# Side-chain replacements in a minibinder against a bacterial universal stress protein

The target was a bacterial universal stress protein.

Target sequence: MQKILVAHDGSKSSDKALKKAVELAINFNASLTVLAVIPELYLTELTDIDRNRIFEALSRETTEAMEKIRKSLSGKSIEVKTLIRQGDPAEKILETAQKMKADLIVTGSHGRHGTKKFLLGSVSSKIVDYSKCPVLVVK

Starting binder sequence: SEEEEKVRESFKKFLKLVLKEFKKKGKGGGSKEQLKIIEELIEQVEEDEEDKYLLKELKKFFK

Structure prediction before any mutation:
């Protein structure tokens, strides 16, 4: 296990996934790539100008969050990379995993509190269905 | 459920990946910290007999 990709969208489950991915990277001497995907906005009532303003705000917020993650991990003995992509989250996560030849994808479940059953969000479900490498789903 | 099955199957692929890497390293190639992480992950997944078997095999390589 040499290359770990973790998907991060700012949710609680994705924060837990990031924590677990860092723990794995440190203890298995793997590199860690943290990927955020900014979803495309298909709101027909918005102008192109309004869509661009929303996208720029999301991009700025995402960039700041990823820099905080990178800085918080700089004192640890792991190679960390942060990537930001735009598009369909599942598609970009799978694409990035294949391009980098990831050995493991780590993702949050969008899980429900207090249940023993696995409840996957649409993104996590697609990743599990279509990934060629192992996928670790964190609650 | 079908989604639970898919998650368990992907988790088994992860365990098999870890086992393959430690077989290359030989006995004592894993650490207590690595084993603890794997055991914690197994607790989050509904175990089946294959997961138990894979964990038993993995333990042969940890200190």
């Amino acid at each position: 296990m040499q290359k770990i990709l973790v998907a991060h969208d700012g949710s609680k489950s994705s924060d837990k996934a990031l924590k677990k991915a860092v723990e794995l990277a440190i203890n298995f001497n793997a590199s860690l790539t943290v990927l955020a995907v900014i979803p495309e906005l298909y709101l027909t009532e918005l102008t192109d100008i309004d869509r661009n303003r929303i996208f720029e705000a999301l991009s700025r917020e995402t960039t700041e969050a990823m820099e905080k993650i990178r800085k918080s991990l700089s004192g640890k003995s792991i190679e960390v990379k942060t990537l930001i992509r735009q598009g369909d989250p599942a598609e970009k996560i799978l694409e990035t995993a294949q391009k980098m030849k990831a050995d493991l994808i780590v993702t949050g479940s969008h899980g429900r509190h207090g249940t023993k059953k696995f409840l996957l969000g649409s993104v996590s479900s697609k990743i599990v269905d279509y990934s060629k490498c192992p996928v670790l789903v964190v609650k | 459920s079908e989604e639970e099955e898919k998650v368990r199957e992907s988790f088994k692929k992860f365990l098999k990946l870890v086992l393959k890497e430690f077989k290359k390293k030989g006995k004592g190639g894993g650490s207590k910290e690595q084993l603890k992480i794997i055991e914690e992950l197994i607790e989050q997944v509904e175990e089946d007999e294959e997961d138990k078997y894979l964990l038993k095999e993995l333990k042969k390589f940890f200190k």

All structures and binding changes described here were computed, not measured, and reflect how a structure prediction rated each variant's interface.

## 1. Positions 5, 41 and 44

The first round put lysine in place of Glu5, isoleucine in place of Leu41 and glutamate in place of Gln44. Leu41, in the binder's second helix, rested against target Lys20 and Leu136, Gln44 grazed target Phe118 and Lys139, and Glu5 had no stable contact.

The variant was predicted to perform on a par with the starting design, which remained the running best. Ile41 kept leucine's partners and added target Leu24, while binder Phe14 lost target Met1. Lys5 stayed clear and Glu44 only brushed target Lys20. Position 41 apparently tolerated another aliphatic residue of the same size.

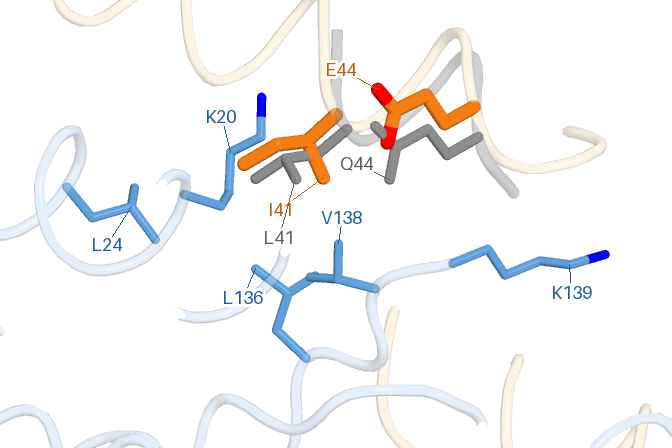
Isoleucine in place of Leu41 and glutamate in place of Gln44, with old side chains in gray, new ones in orange and target residues, including Lys20, Leu24 and Leu136, in blue. The close-ups each come from a single predicted structure, whose polar contacts are dashed; the text goes by what most predictions agree on, which may be fewer bonds.

## 2. Positions 17, 33, 37 and 38

This round placed phenylalanine at both Leu17 and Ile37, threonine at Glu33 and lysine at Ile38. Ile37 lay against target Glu23, Leu24 and Asn27, and Ile38 against target Phe28. Leu17 skimmed target Met1, Asp103 and Pro134, and Glu33 skimmed target Asn27.

The replacements rendered the modelled binder far less sticky, with no reliable docking position. A charge beside target Phe28 or either added ring could have been responsible.

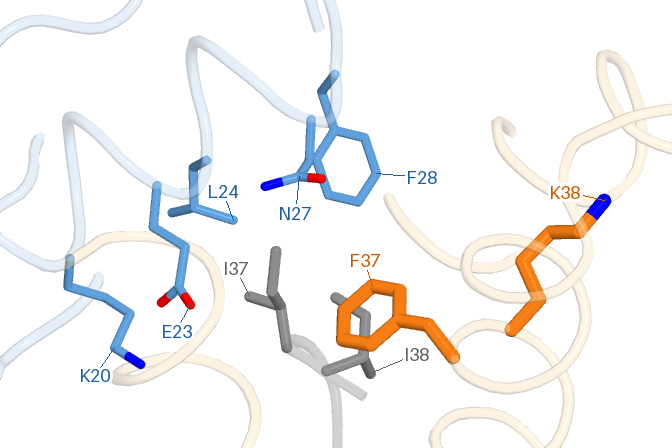
Phenylalanine in place of Ile37 and lysine in place of Ile38, overlaid on the earlier pose near target Glu23, Leu24, Asn27 and Phe28.

## 3. Positions 6, 14, 21 and 40

Isoleucine was tried in place of Lys6, methionine in place of Phe14, phenylalanine in place of Glu21 and glutamine in place of Glu40. Lys6 and Glu40 formed salt bridges with target Asp129 and Lys20, respectively. Phe14 covered target Met1 and Leu104, while Glu21 scarcely reached Met1.

The computed effect on binding was strongly unfavorable, and the binder could not be placed with confidence. Removing the charges behind both bridges was a plausible cause, though not an isolated one.

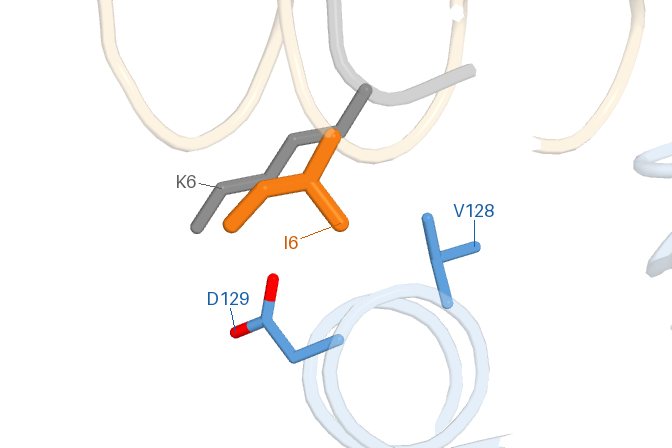
Isoleucine in place of Lys6, overlaid on the earlier pose beside target Val128 and Asp129.

## 4. Positions 3, 21 and 34

The replacements were arginine in place of Glu3, glutamine in place of Glu21 and leucine in place of Gln34. Glu3 leaned on target Leu120, and Glu21 grazed target Met1. Gln34 lay against target Asn27 and Phe28 and hydrogen-bonded to the Asn27 backbone.

The variant was expected to bind much worse, and its placement was uncertain. Leucine's side chain cannot form that hydrogen bond, although the charge reversal at position 3 may also have mattered.

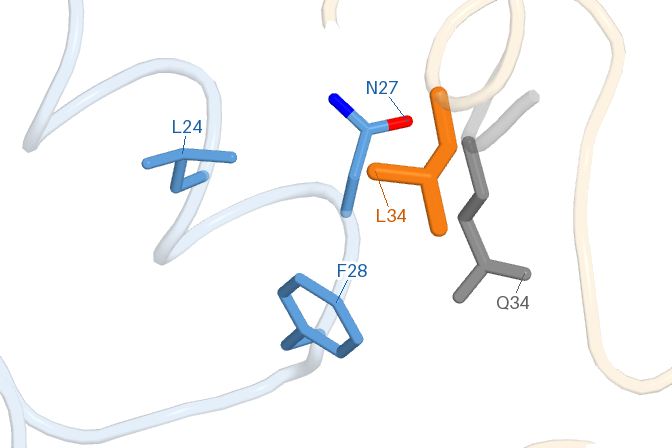
Leucine in place of Gln34, with target Leu24, Asn27 and Phe28.

## 5. Position 34

Glutamate in place of Gln34 was the only replacement, again at the residue bonded to the backbone of target Asn27.

This form was predicted to perform far worse than the running best, with no dependable bound arrangement. Glutamate has nearly the same shape as glutamine but is charged and normally cannot donate a hydrogen bond. The site therefore probably needed a neutral amide able to donate to a backbone carbonyl.

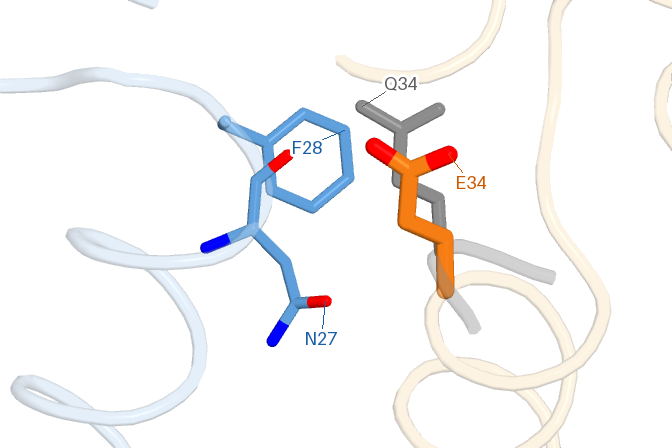
Glutamate in place of Gln34, beside target Asn27 and Phe28.

## 6. Positions 7 and 37

This round combined isoleucine in place of Val7 with glutamine in place of Ile37. Val7, in the first helix, nestled against target Leu120 and Val137, while Ile37 met target Glu23, Leu24 and Asn27.

The pair made the modelled binder far less sticky and left its position unresolved. Extra bulk may have crowded position 7, or a polar amide may have been a poor substitute for hydrophobic packing at 37.

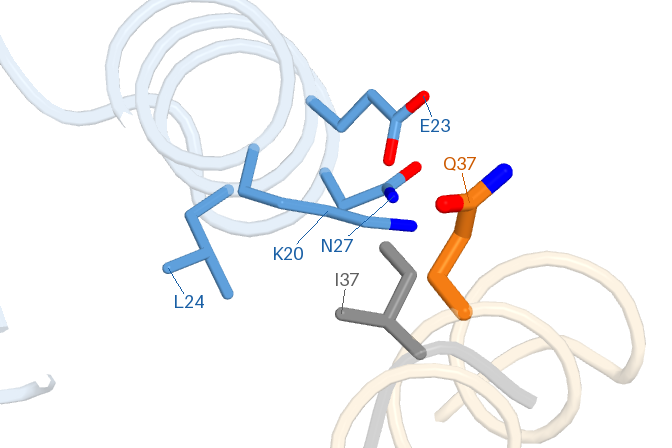
Glutamine in place of Ile37, with target Lys20, Glu23, Leu24 and Asn27.

## 7. Positions 4, 33 and 41

Serine went in place of Glu4, tyrosine in place of Glu33 and tryptophan in place of Leu41. Glu4 touched target Lys117 and hydrogen-bonded to the backbone of target Phe118. Glu33 brushed target Asn27, and Leu41 met target Lys20 and Leu136.

The predicted effect was strongly unfavorable, and no convincing complex emerged. Tryptophan may have overfilled a site that had accepted isoleucine, or serine may have been too short to reach the Phe118 backbone.

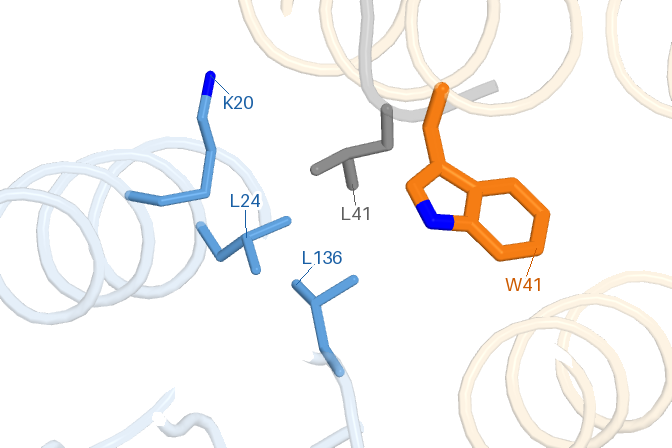
Tryptophan in place of Leu41, overlaid on the earlier pose among target Lys20, Leu24 and Leu136.

## 8. Positions 10 and 22

Isoleucine was introduced in place of both Ser10 and Phe22. Ser10 sat against target Val135 and hydrogen-bonded to its backbone, and Phe22 contacted target Phe28.

By prediction, the variant bound much worse and lacked a trustworthy pose. Val135 lies in a strand, and covering an exposed backbone group there with a nonpolar side chain could be costly. The lost aromatic contact was another possibility.

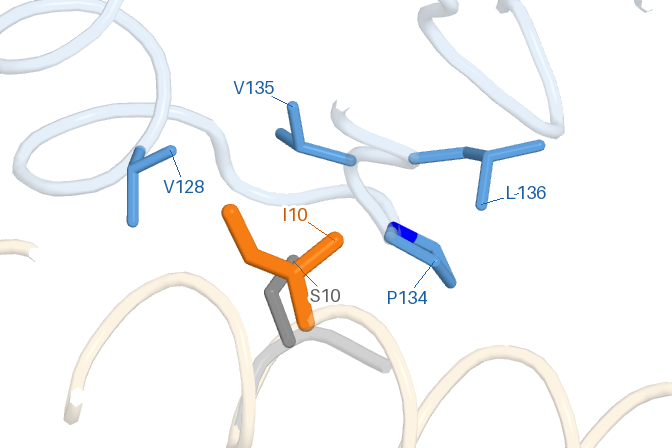
Isoleucine in place of Ser10, overlaid on the earlier pose near target Val128, Pro134, Val135 and Leu136.

## 9. Positions 17 and 38

Phenylalanine in place of Leu17 was paired with tryptophan in place of Ile38. Leu17 only just reached target Met1, Asp103 and Pro134, whereas Ile38 rested on target Phe28.

This form was computed to perform far worse than the running best and did not dock reliably. Either ring may have been too bulky. Phe17 had also featured in round 2, but was never tested alone.

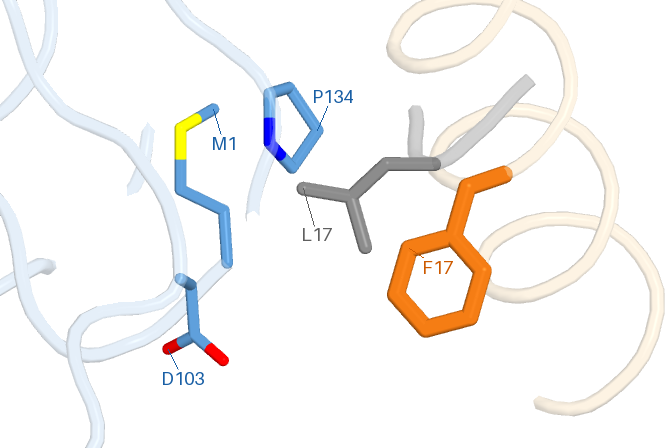
Phenylalanine in place of Leu17, overlaid on the earlier pose near target Met1, Asp103 and Pro134.

## 10. Positions 3 and 10

The variant carried phenylalanine in place of Glu3, which touched target Leu120, and leucine in place of Ser10, which bonded to the backbone of target Val135.

These replacements left the binder far less sticky in the prediction, with its placement in doubt. As in round 8, position 10 had lost its hydrogen-bonding group, which suggested a need for polarity there, though Phe3 could have contributed.

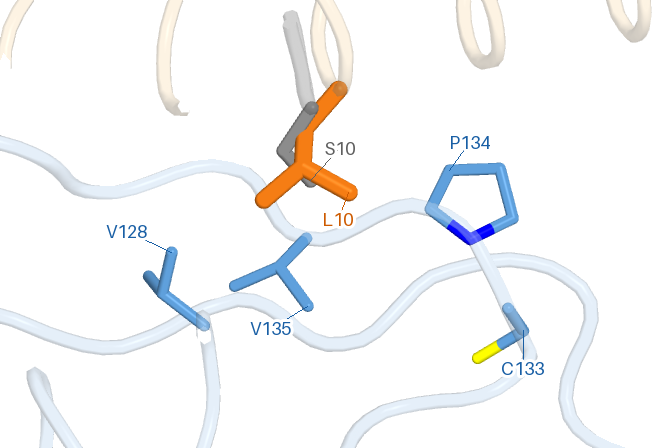
Leucine in place of Ser10, with target Val128, Cys133, Pro134 and Val135.

## 11. Position 17

Methionine was tested alone in place of Leu17, the first-helix residue that skimmed target Met1, Asp103 and Pro134.

The predicted effect on binding was favorable, and the variant became the running best. Met17 settled against target Met1 and Asp103. Its long, flexible side chain probably reached a surface that branched leucine could not, without the rigid bulk of phenylalanine.

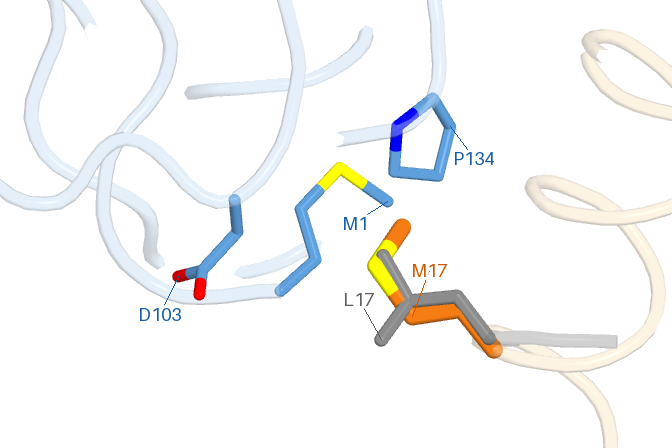
Methionine in place of Leu17, with target Met1, Asp103 and Pro134.

## 12. Position 44

Leucine went in place of Gln44, which in the running best lightly touched target Lys20, Val137, Val138 and Lys139.

The variant was expected to bind worse and was set aside. Leu44 retained only a glancing contact with target Lys20. Since glutamate had been tolerated in round 1, this lysine-flanked edge may prefer a polar residue, although such faint contacts explained little.

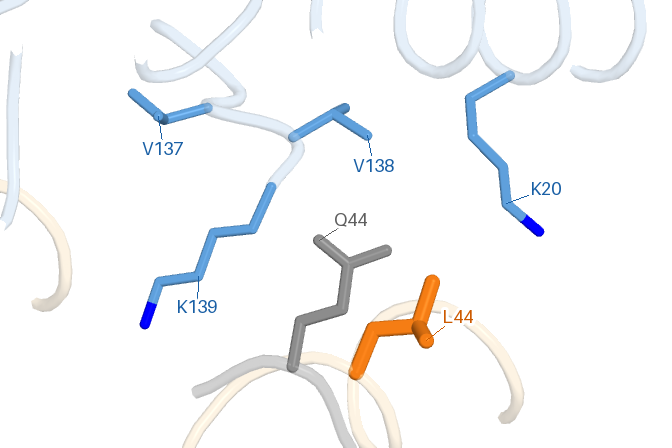
Leucine in place of Gln44, near target Lys20, Val137, Val138 and Lys139.

## 13. Positions 13, 38 and 51

This round put arginine in place of Lys13 and leucine in place of both Ile38 and Asp51. Lys13 lay on target Pro134 and Ile38 on target Phe28, while Asp51, in the third helix, had no lasting target contact.

This form was predicted to outperform the running best, and all three replacements were carried forward. Arg13 kept target Pro134 and added a hydrogen bond to the backbone of target Lys132. Leu38 still met Phe28, and Leu51 remained off the interface. Arginine's reach to the loop backbone was the likeliest benefit, though it was not isolated.

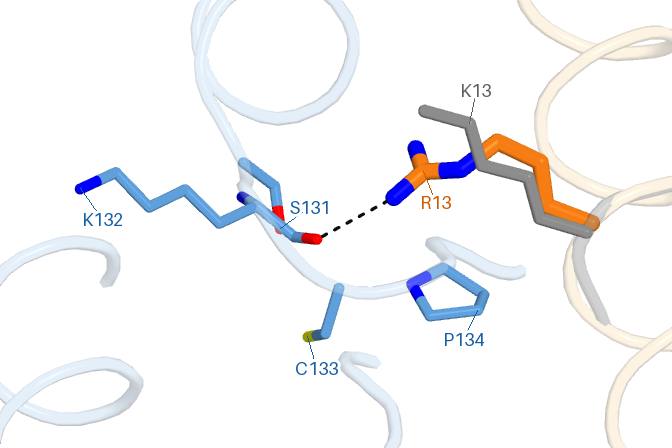
Arginine in place of Lys13, beside target Ser131, Lys132, Cys133 and Pro134.

## 14. Positions 6, 11 and 46

Arginine was tried in place of Lys6, asparagine in place of Phe11 and lysine in place of Glu46. Lys6 paired with target Asp129, Phe11 rested on target Leu136, and Glu46 lay in a loop without steady target contact.

The set rendered the modelled binder far less sticky and was dropped. Yet Arg6 kept the salt bridge and hydrogen-bonded to target Ser125, and Asn11 touched Leu136 and bonded to the backbone of target Val137. Lys46 stayed clear, and binder Ser10 lost its packing against target Val135. The contacts hardly explained so large a decline, but a polar residue at 11 may have suited its hydrophobic surroundings poorly.

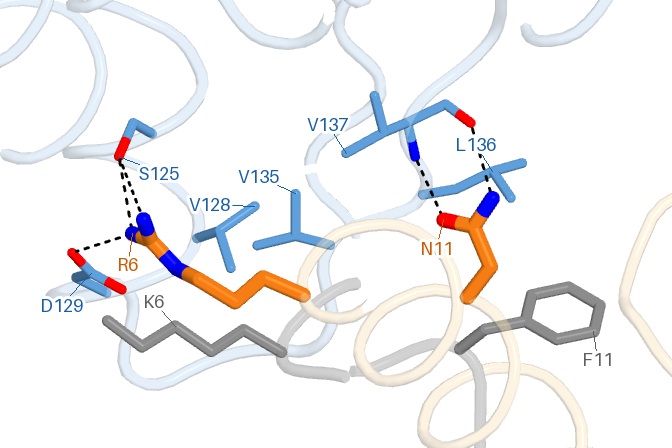
Arginine in place of Lys6 and asparagine in place of Phe11, with target Ser125, Asp129, Leu136 and Val137.

## 15. Positions 34 and 40

Methionine in place of Gln34 accompanied asparagine in place of Glu40. Gln34 bonded to the backbone of target Asn27, and Glu40 bridged to target Lys20 while lying near the like charge of target Glu23.

The computed effect was strongly unfavorable, with no credible docking position. Round 5 suggested that losing the Gln34 amide could have sufficed, though the salt bridge was also forfeited.

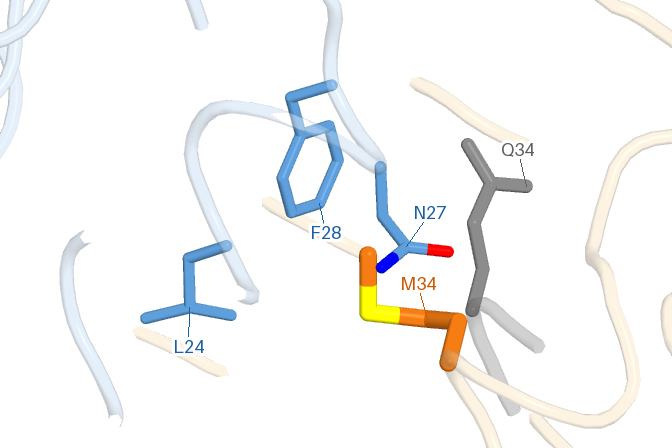
Methionine in place of Gln34, with target Leu24, Asn27 and Phe28.

## 16. Positions 10 and 30

The replacements were glutamine in place of Ser10, which bonded to the backbone of target Val135, and asparagine in place of Gly30, a loop residue with no regular target contact.

The variant was predicted to bind better and became the running best. Gln10 hydrogen-bonded to the backbones of both target Val128 and Val135, while Asn30 stayed clear. Binder Arg13 gained packing on target Cys133, and binder Lys6 lost packing on target Asp129 but kept the bridge. Unlike isoleucine or leucine, glutamine could satisfy backbone groups while filling more space, which probably helped, although an effect of Asn30 was not excluded.

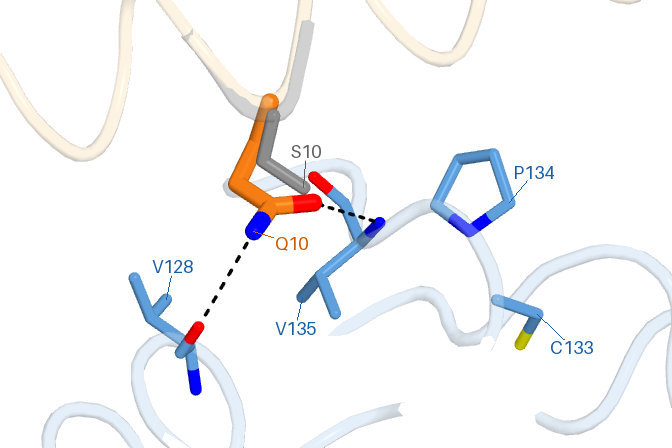
Glutamine in place of Ser10, with target Val128, Cys133, Pro134 and Val135.

## 17. Positions 3, 6, 11 and 36

This round put aspartate in place of Glu3, valine in place of Phe11 and arginine in place of both Lys6 and Lys36. Glu3 touched target Leu120, Lys6 bridged to target Asp129, and Phe11 lay against target Phe118 and Leu136. Lys36 had no persistent partner.

This form was predicted to perform better than the running best, and all four replacements were kept. Asp3 added a hydrogen bond to the backbone of target Leu120. Arg6 retained its bridge, lay against target Leu120 and Ser125, and bonded to the side chain and backbone of Ser125. Arg36 formed a salt bridge with target Glu23, whereas Val11 only grazed Leu136.

Elsewhere, binder Gln10 exchanged its hydrogen bond to target Val128 for packing, and binder Met17 and Ile37 gained target Pro134 and Phe28, respectively. Binder Val7 and Phe22 lost target Leu120 and Phe28, respectively. The added polar contacts plausibly drove the gain, though none was isolated. Arg6 had also been present in round 14, so that decline more likely arose from Asn11 or Lys46.

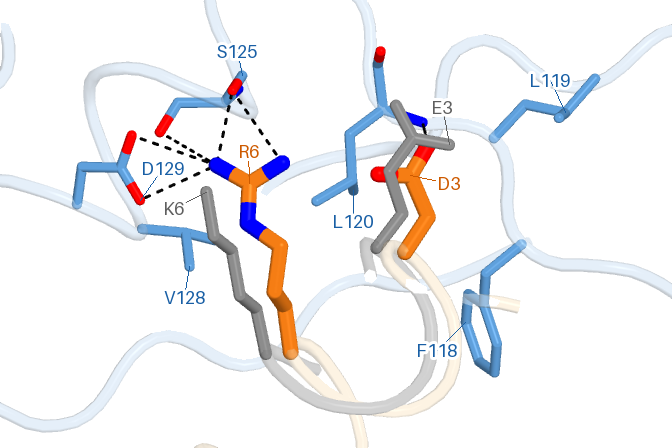
Arginine in place of Lys6 and aspartate in place of Glu3, with target Phe118, Leu120, Ser125 and Asp129.

## The final design and the target's preferences

The round 17 variant was the best overall, with a confidently modelled interface and predicted binding far better than that of the starting design. It combined the replacements from rounds 11, 13, 16 and 17.

Final binder sequence: SEDEERVREQVKRFLKMVLKEFKKKGKGGNSKEQLRILEELIEQVEEDEELKYLLKELKKFFK

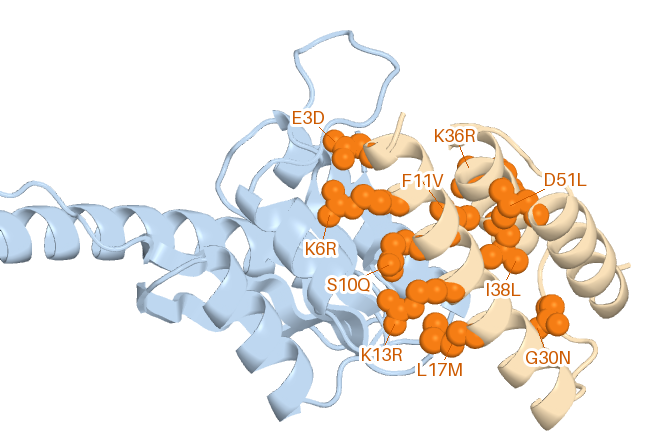
The whole final complex, with the target in pale blue, the binder in pale orange and side chains that differ from the start as orange spheres.

The predictions favored polar side chains that reached the target's backbone. The clearest case was binder Gln34 at target Asn27, where even glutamate was poorly tolerated. In the first helix, binder Asp3, Glu4 and Gln10 bonded to the backbones of target Leu120, Phe118 and Val135, respectively, while binder Arg13 reached those of Lys132 and Cys133, and binder Glu21 that of Met1. Complementary charges accompanied these bonds, with binder Arg6, Arg36 and Glu40 facing target Asp129, Glu23 and Lys20.

The favored hydrophobic residues were mostly of moderate size. Binder Val7 met target Phe118 and Val137, and binder Phe14 covered target Met1, Leu104 and Leu136, with flexible methionine preferred at neighboring position 17. Aliphatic residues at binder positions 37 and 38 lay against target Phe28, and one at 41 against target Leu136.

The predictions argued most directly against replacing binder Gln34 or putting leucine at 44. On weaker evidence from combined replacements, they also disfavored nonpolar residues at 10, loss of charge at 6 or 40, polar residues at 11, 37 or 38, and large rings at 3, 17, 37, 38 or 41.